Client: The target is a YCII-related domain-containing protein.

Target sequence: MKEQYLLIARDGKDAGAEERRLNVRPRHLDKIRELKRSGEFLFGGAILDESGIMRGSMILYEVSDRARLDEILKDEPYISGGVWKDIEIVPFRLAKTDF

Starting minibinder sequence: EKYYTFTKEEVDNLGRHAEEDEDNLPQVAHILLKKAENKKISEKGKKQLIDLSEKAIELFKGYDDKISKELEKELKALVKELKK

Computed backbone of the complex, before any changes:
Amino acid sequence: MKEQYLLIARDGKDAGAEERRLNVRPRHLDKIRELKRSGEFLFGGAILDESGIMRGSMILYEVSDRARLDEILKDEPYISGGVWKDIEIVPFRLAKTDF
Amino acid sequence: EKYYTFTKEEVDNLGRHAEEDEDNLPQVAHILLKKAENKKISEKGKKQLIDLSEKAIELFKGYDDKISKELEKELKALVKELKK
């Protein structure tokens, strides 16, 4: 039985935050592609400000349990690289609309 | 007063990011515009900023969305000002 977790993260507000995300982003996307192949990434994307600039992230994970999610997050470049400064994780249930 | 010049690493990274992923392009453009607003820029820094901006402008030609067109317009205005 798989569990879903929704992550909502916000970047730092310091002057270097945009460039930090830009520099780390290739490694983050490599991890996302890995998780997509394992079925543990369902979908996600960047949270944009009104000018279309990335300021945060949303990711829906599907994992065996919370311990597996914690392992994934220990290896998350946006965390280790200091991109995300505010992280909220909540249990989630994706609505089923494909009938 | 110290005038801003990009390091070689900064130039290489911004150029690479703009080419590697279309979703990076608005981020690169916004960084360039911010650097132009907030710092006294050396003559070398102006040339670097022009070169990076012209690269981004060329890449924006492939996109028609409102945000891309506005950023392209802003970068074109920046380049014109820097070349005076």

Consultant: The structures and binding effects here, however plausible, are computed rather than measured.

Client: Binder Leu14, in helix 1, only grazes target Leu22. With L14Y, is binding tightened or loosened?

Consultant: Tightened, by the look of the prediction. Tyr14 hydrogen-bonds to target Glu19 and rests against both Glu19 and Leu22, while binder Ile31 also gains contact with that leucine. The longer side chain probably spans a gap that leucine leaves open. This candidate becomes the parent, on which further substitutions are made.

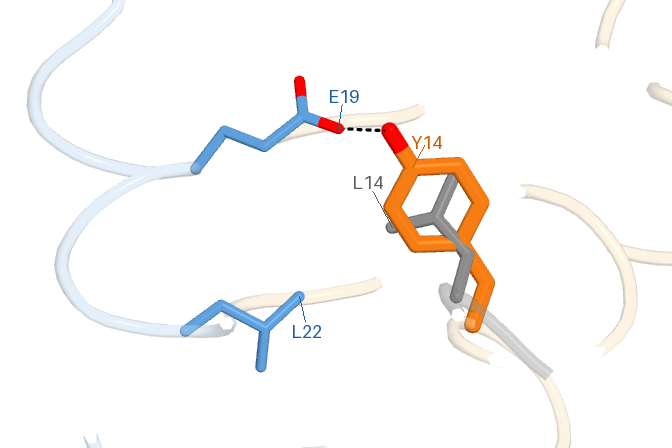
L14Y beside target Glu19 and Leu22, with the old side chain gray, the new one orange and target residues blue. Dashes in these pictures mark polar contacts in a single prediction; the text counts only contacts that most of the models share.

Client: Binder Asp21, in a loop, forms a salt bridge with target Arg25, and Val28 in helix 2 lies against target Leu22. How do you rate D21Y with V28T?

Consultant: Very harmful, the prediction suggests. Tyr21 trades the salt bridge for contact with target Pro26 and Leu29, and Thr28 hardly reaches target Leu22. Losing either the charge pair or the nonpolar contact could be responsible.

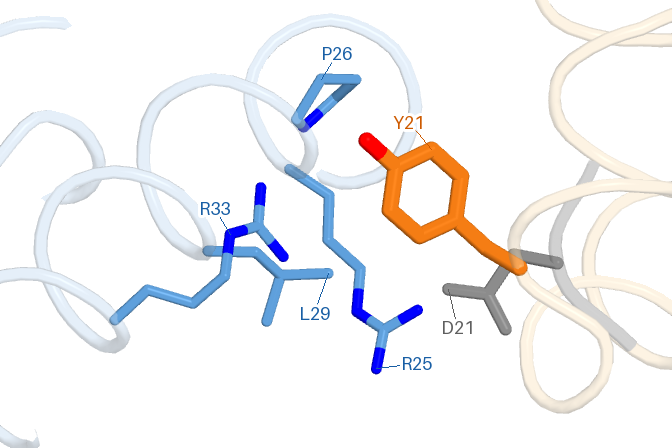
D21Y with target Arg25, Pro26, Leu29 and Arg33.

Client: In binder helix 2, His30 hydrogen-bonds to target Glu18 and touches target Ile53, while Ile31 sits against target Glu18, Glu19 and Leu22. Summarise the consequence of H30R with I31F.

Consultant: Greatly reduced binding is predicted. No reliable bound arrangement emerges, so contacts cannot explain it, though two larger side chains may crowd this surface.

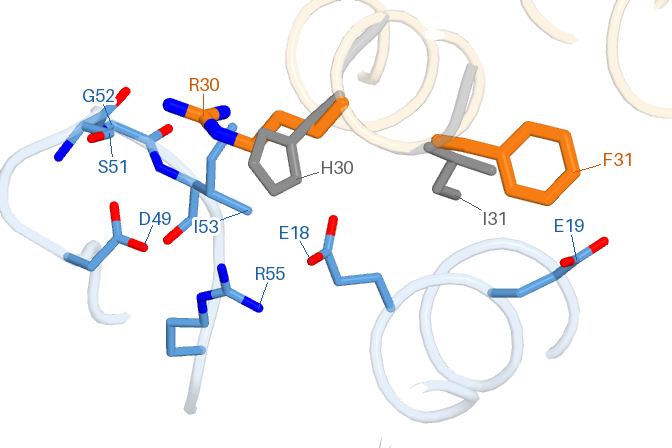
H30R and I31F overlaid on the parent's pose, near target Glu18, Glu19 and Ile53.

Client: One turn along from Ile31, binder Lys35 forms a salt bridge with target Glu19. Does I31L with K35N bind more tightly than the parent?

Consultant: No; predicted binding is weaker. Leu31 still meets target Glu18 and Glu19 but misses Leu22, and Asn35 makes no lasting contact. Either loss may matter, and a salt bridge gained between binder Lys34 and target Glu18 apparently fails to compensate.

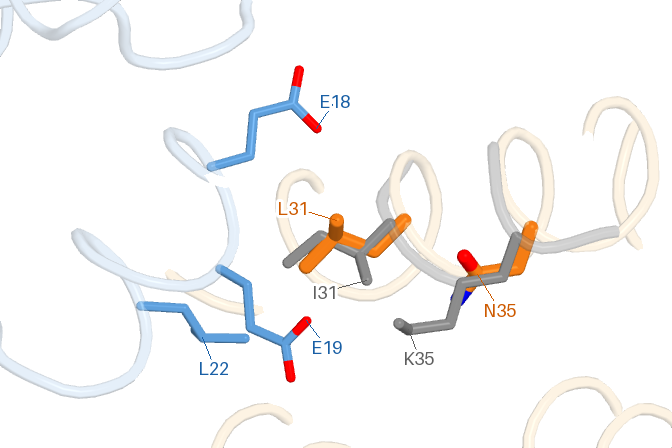
I31L and K35N with target Glu18, Glu19 and Leu22.

Client: Binder Glu10, in helix 1, lies near the like-charged target Glu19. Gln27, in helix 2, touches target Ile53 and Met54 and hydrogen-bonds to the latter's backbone. Do E10L and Q27M tighten or loosen binding?

Consultant: They loosen it sharply in the prediction, leaving no dependable pose. Methionine cannot reproduce glutamine's hydrogen bonding, which may outweigh any relief of charge repulsion, but the two effects are not separated.

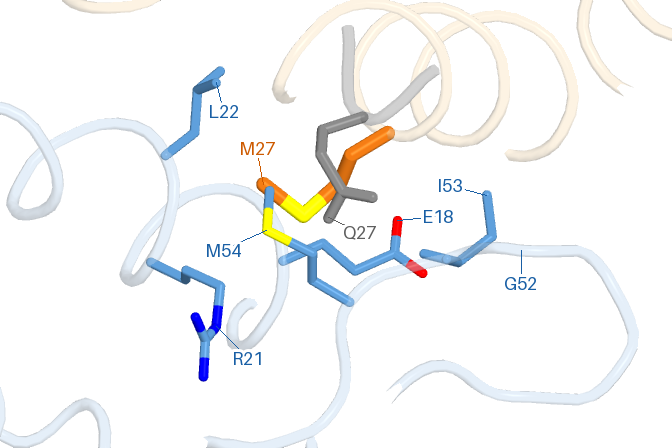
Q27M among target Glu18, Leu22, Ile53 and Met54.

Client: Binder His17, in helix 1, rests on target Leu22 and Pro26, and Ile67, in helix 4, on target Ser51 and Gly52. Rate H17A with I67N.

Consultant: Most likely beneficial, as modelled. Ala17 keeps the contact with target Leu22, while Asn67 touches target Ser51 and hydrogen-bonds to its backbone. An amide plausibly suits that loop's polar backbone, although either substitution could supply the gain. Both pass into the new parent.

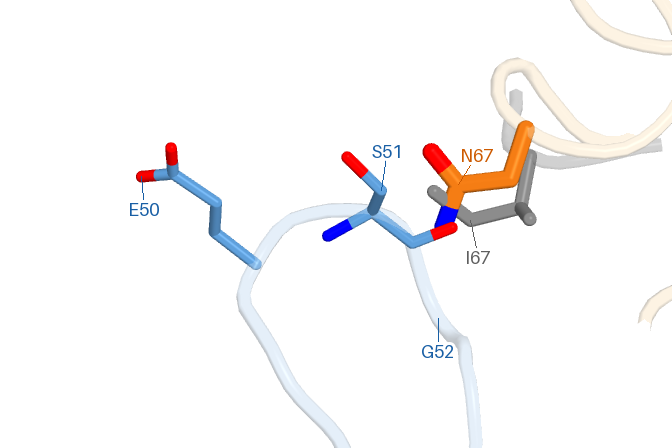
I67N beside target Glu50, Ser51 and Gly52.

Client: Binder Gln27 bonds to the backbone of target Met54, and binder Lys35 pairs with target Glu19. What is the consequence of Q27D with K35T?

Consultant: Much reduced predicted binding. Asp27 keeps the backbone bond, but Thr35 has no stable partner and binder Ile31 loses target Leu22. Adding a negative charge and removing a positive one probably both sit badly near the target's Glu18 and Glu19.

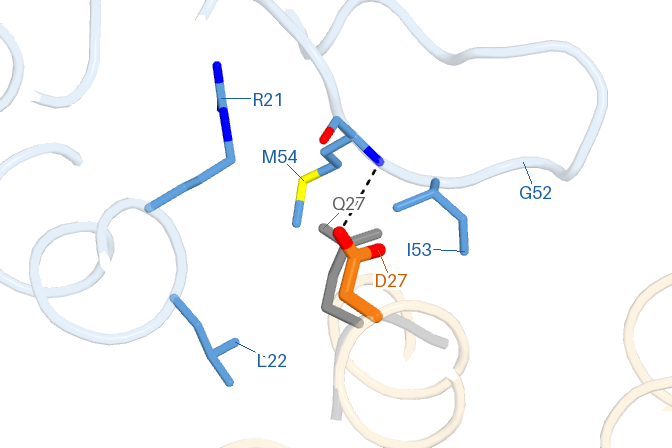
Q27D with target Arg21, Leu22, Ile53 and Met54.

Client: The binder's own Pro26, in helix 2, just brushes target Ile53. Does P26Y bind more tightly than the parent?

Consultant: No, computed binding is essentially unchanged. Tyr26 only skims target Ser51, Gly52 and Ile53, so the ring seems to add little despite some shifts in nearby contacts. The parent keeps its proline.

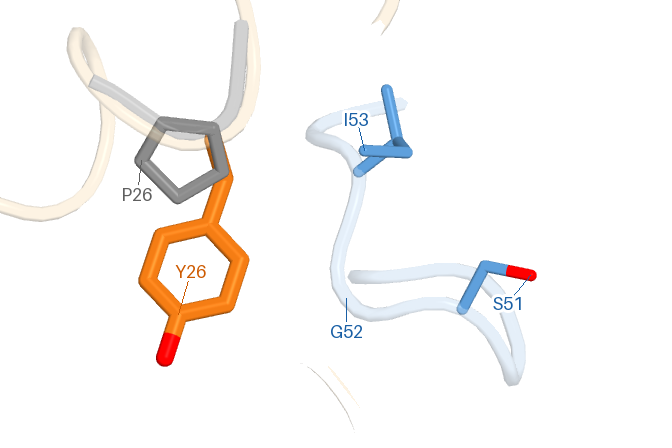
P26Y beside target Ser51, Gly52 and Ile53.

Client: Binder Tyr14 hydrogen-bonds to target Glu19, and binder Asn67 to the backbone of target Ser51. With the reversions Y14L and N67I, is binding tightened or loosened?

Consultant: Loosened, going by the prediction. Leu14 scarcely reaches target Leu22, and Ile67 lies against target Gly52. Both hydrogen bonds disappear, a likely cost that this candidate cannot divide between them.

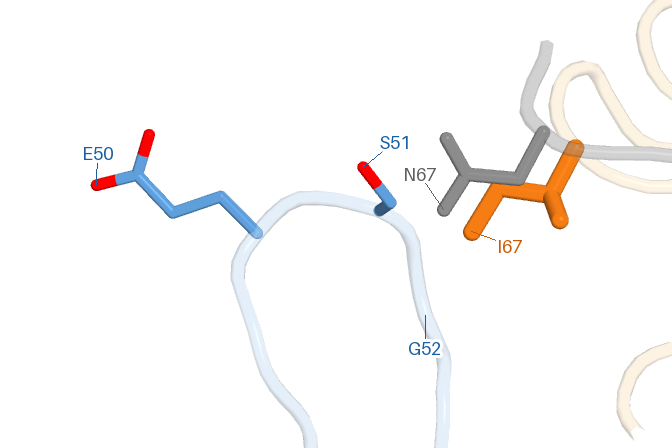
N67I with target Glu50, Ser51 and Gly52.

Client: Binder Lys34, in helix 2, lightly touches target Glu18, while binder Asn67 holds target Ser51. Rate K34R with N67K.

Consultant: Harmful, most likely, on the computed result. Arg34 finds no steady partner, and Lys67 retains both the contact and the backbone bond with target Ser51. The contacts do not explain the decline well.

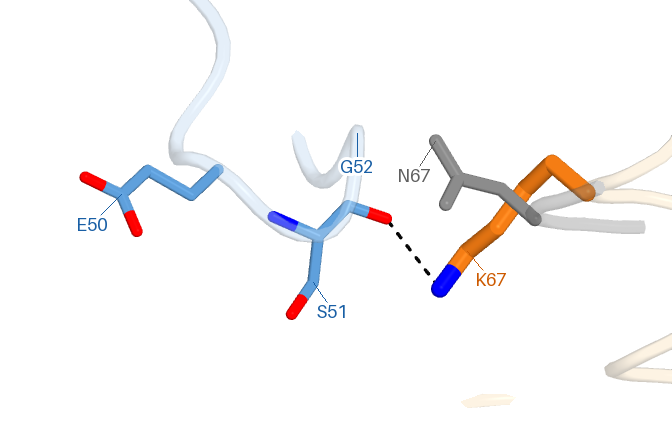
N67K with target Glu50, Ser51 and Gly52.

Client: Binder Tyr14 lies across target Glu19 and Leu22. Summarise the effect of Y14L alone.

Consultant: Reduced binding is predicted. Leu14 loses the hydrogen bond to target Glu19 and keeps only a glancing contact with target Leu22. This isolates tyrosine's value, which probably comes from its reach and its hydroxyl.

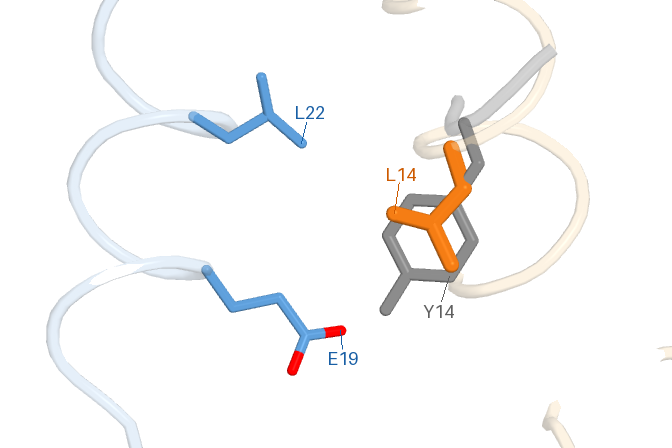
Y14L beside target Glu19 and Leu22.

Client: K34M replaces the binder lysine that grazes target Glu18. Does this candidate bind more tightly than the parent?

Consultant: No, modelled binding is about the same, and the parent stays. Met34 makes no persistent contact, so the lysine seems dispensable. That hints that N67K caused the earlier decline, though an effect of Arg34 remains possible.

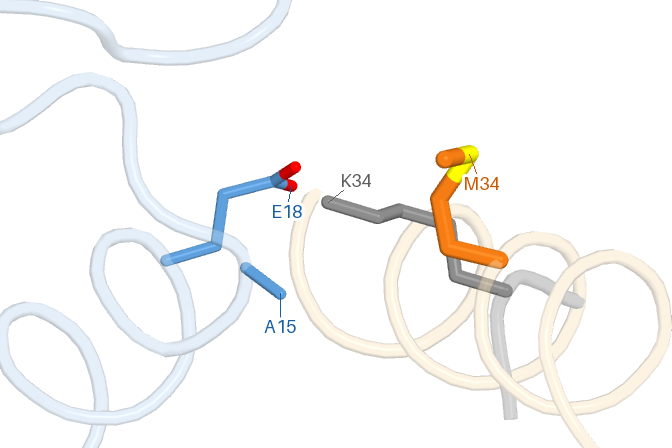
K34M near target Ala15 and Glu18.

Client: In binder helix 2, Glu22 has no regular contact with the target, and Pro26 brushes target Ile53. Do E22K and P26M tighten or loosen binding?

Consultant: They tighten it, by the look of the model. Met26 settles against target Gly52 and Ile53, while Lys22 remains unengaged. Binder Gln27 moves its hydrogen bond from the backbone of target Met54 to that of target Glu18, and trades contact with target Ile53 for Glu18 and Leu22. Flexible methionine may fit the loop better than proline or tyrosine, but the charge reversal could also help at a distance. The new parent carries both.

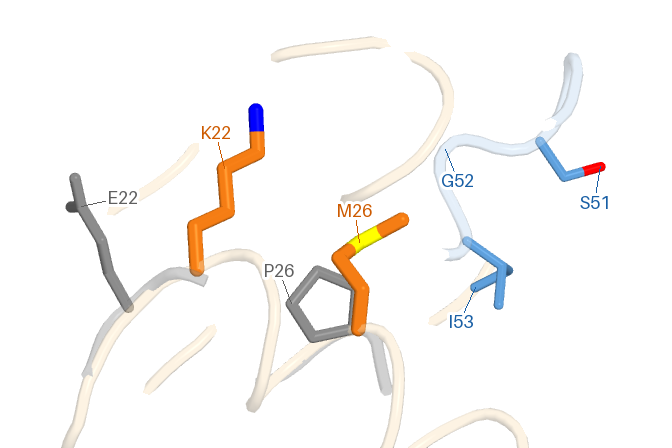
P26M and E22K, with target Ser51, Gly52 and Ile53.

Client: Binder Leu71, in helix 4, makes marginal contact with target Ile53. How does L71N rate?

Consultant: Most likely harmful, according to the prediction. Asn71 has no lasting target contact. So small a loss explains little; leucine may also support the packing of the binder's own helices.

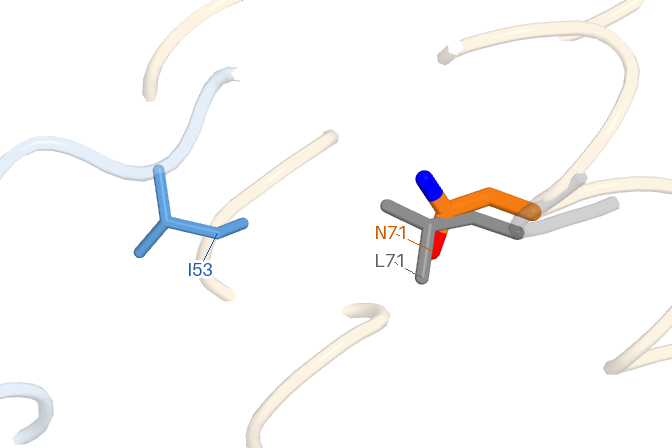
L71N near target Ile53.

Client: Binder Tyr14 engages target Glu19 and Leu22, and binder Leu71 skims target Ile53. Summarise Y14D with L71P.

Consultant: Severely reduced predicted binding, with no trustworthy pose. Aspartate could repel target Glu19, and proline could disrupt binder helix 4. Either might suffice.

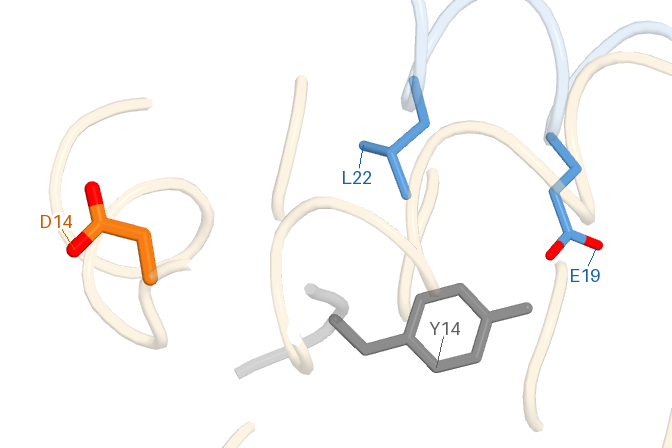
Y14D overlaid on the parent's pose, beside target Glu19 and Leu22.

Client: Binder Ile31 nestles against target Glu18, Glu19 and Leu22. Does I31K bind more tightly than the parent?

Consultant: No; binding is predicted to be far weaker, and the complex has no well-defined arrangement. Lysine might seem suited to two glutamates, but this position probably needs a close nonpolar fit against their carbon stems and the target's Leu22.

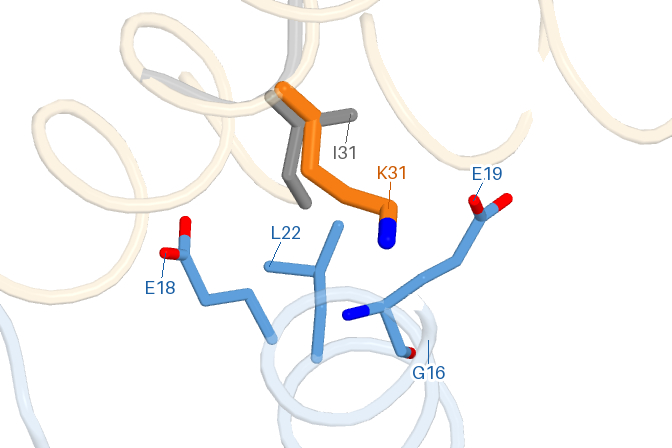
I31K overlaid on the parent's pose, among target Gly16, Glu18, Glu19 and Leu22.

Client: Binder Glu70, in helix 4, has no consistent target contact. With E70A, is binding tightened or loosened?

Consultant: Seemingly neither, as computed. Ala70 makes none either, so the position probably lies outside the interface. The substitution is not kept.

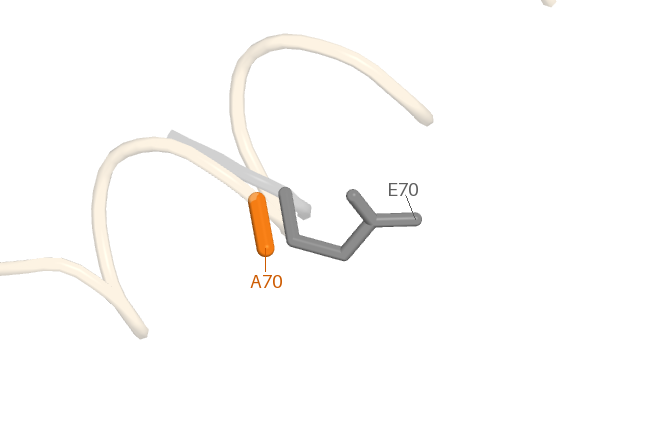
E70A, with no target residue close enough to be drawn.

Client: Binder Lys35 pairs with target Glu19, and binder Asn67 now bonds to the backbones of target Glu50 and Ser51. Rate K35P with N67V.

Consultant: Very harmful, the model suggests. Pro35 loses the salt bridge, and Val67 merely brushes target Ser51. Binder Met26 also loses target Ile53, and binder Ile31 loses target Glu19. The missing polar bonds and proline's strain on helix 2 could each contribute.

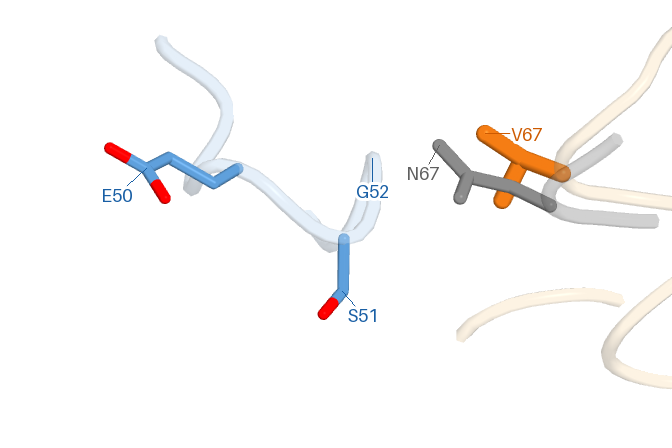
N67V beside target Glu50, Ser51 and Gly52.

Client: Binder Asp21 pairs with target Arg25. Binder Gln27 touches target Glu18, Leu22 and Met54, bonding to the backbone of the first. What is the consequence of D21Y with Q27E?

Consultant: Greatly reduced binding is expected, and no convincing pose emerges. Tyrosine cannot keep the salt bridge, and glutamate would put a negative charge beside target Glu18. Both are plausible causes.

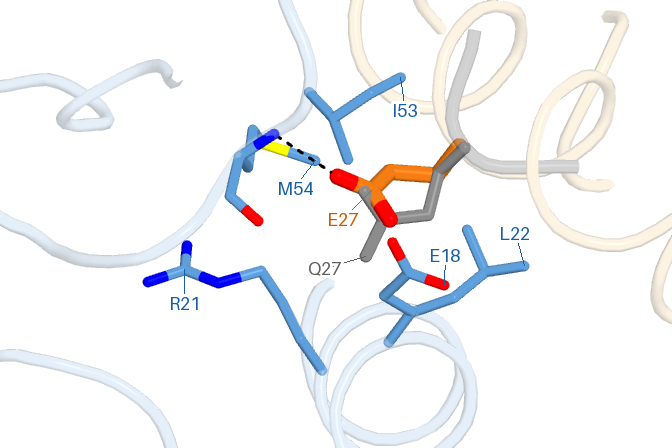
Q27E among target Glu18, Arg21, Leu22, Ile53 and Met54.

Client: Which design is best overall?

Consultant: The parent carrying L14Y, H17A, E22K, P26M and I67N. Its predicted binding is far better than the starting design's, and its interface is modelled with confidence.

Final sequence: EKYYTFTKEEVDNYGRAAEEDKDNLMQVAHILLKKAENKKISEKGKKQLIDLSEKAIELFKGYDDKNSKELEKELKALVKELKK

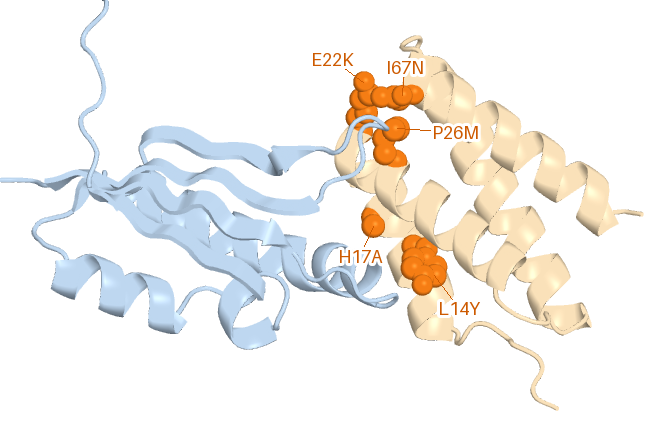
The whole final complex, with the target pale blue, the binder pale orange and side chains that differ from the start as orange spheres.

Client: What does this target want from a binder?

Consultant: On the target's helix, the predictions favor nonpolar cover for Leu22, surrounded by polar partners. Binder Tyr14, Ala17, Val28 and Ile31 supply much of that cover. Single substitutions give the clearest support to a long, hydrogen-bonding aromatic at 14 and a nonpolar side chain at 31. Around them, binder Asp21 and Asp23 pair with target Arg25, binder Lys35 pairs with target Glu19, and binder Gln27 and His30 hydrogen-bond to target Glu18.

Along the target's loop from Glu50 to Met54, they favor a flexible nonpolar side chain at binder position 26 and a small amide at 67, though each arrives with a second substitution. Leucine is worth keeping at binder position 71, whereas 34 tolerates methionine and 70 alanine.

The predictions disfavor lysine at binder position 31 and a return to leucine at 14. On the less certain evidence of paired substitutions, they also disfavor acids at 14 or 27, extra bulk at 30 and 31, loss of the salt bridges at 21 and 35, and proline at the helical positions 35 and 71.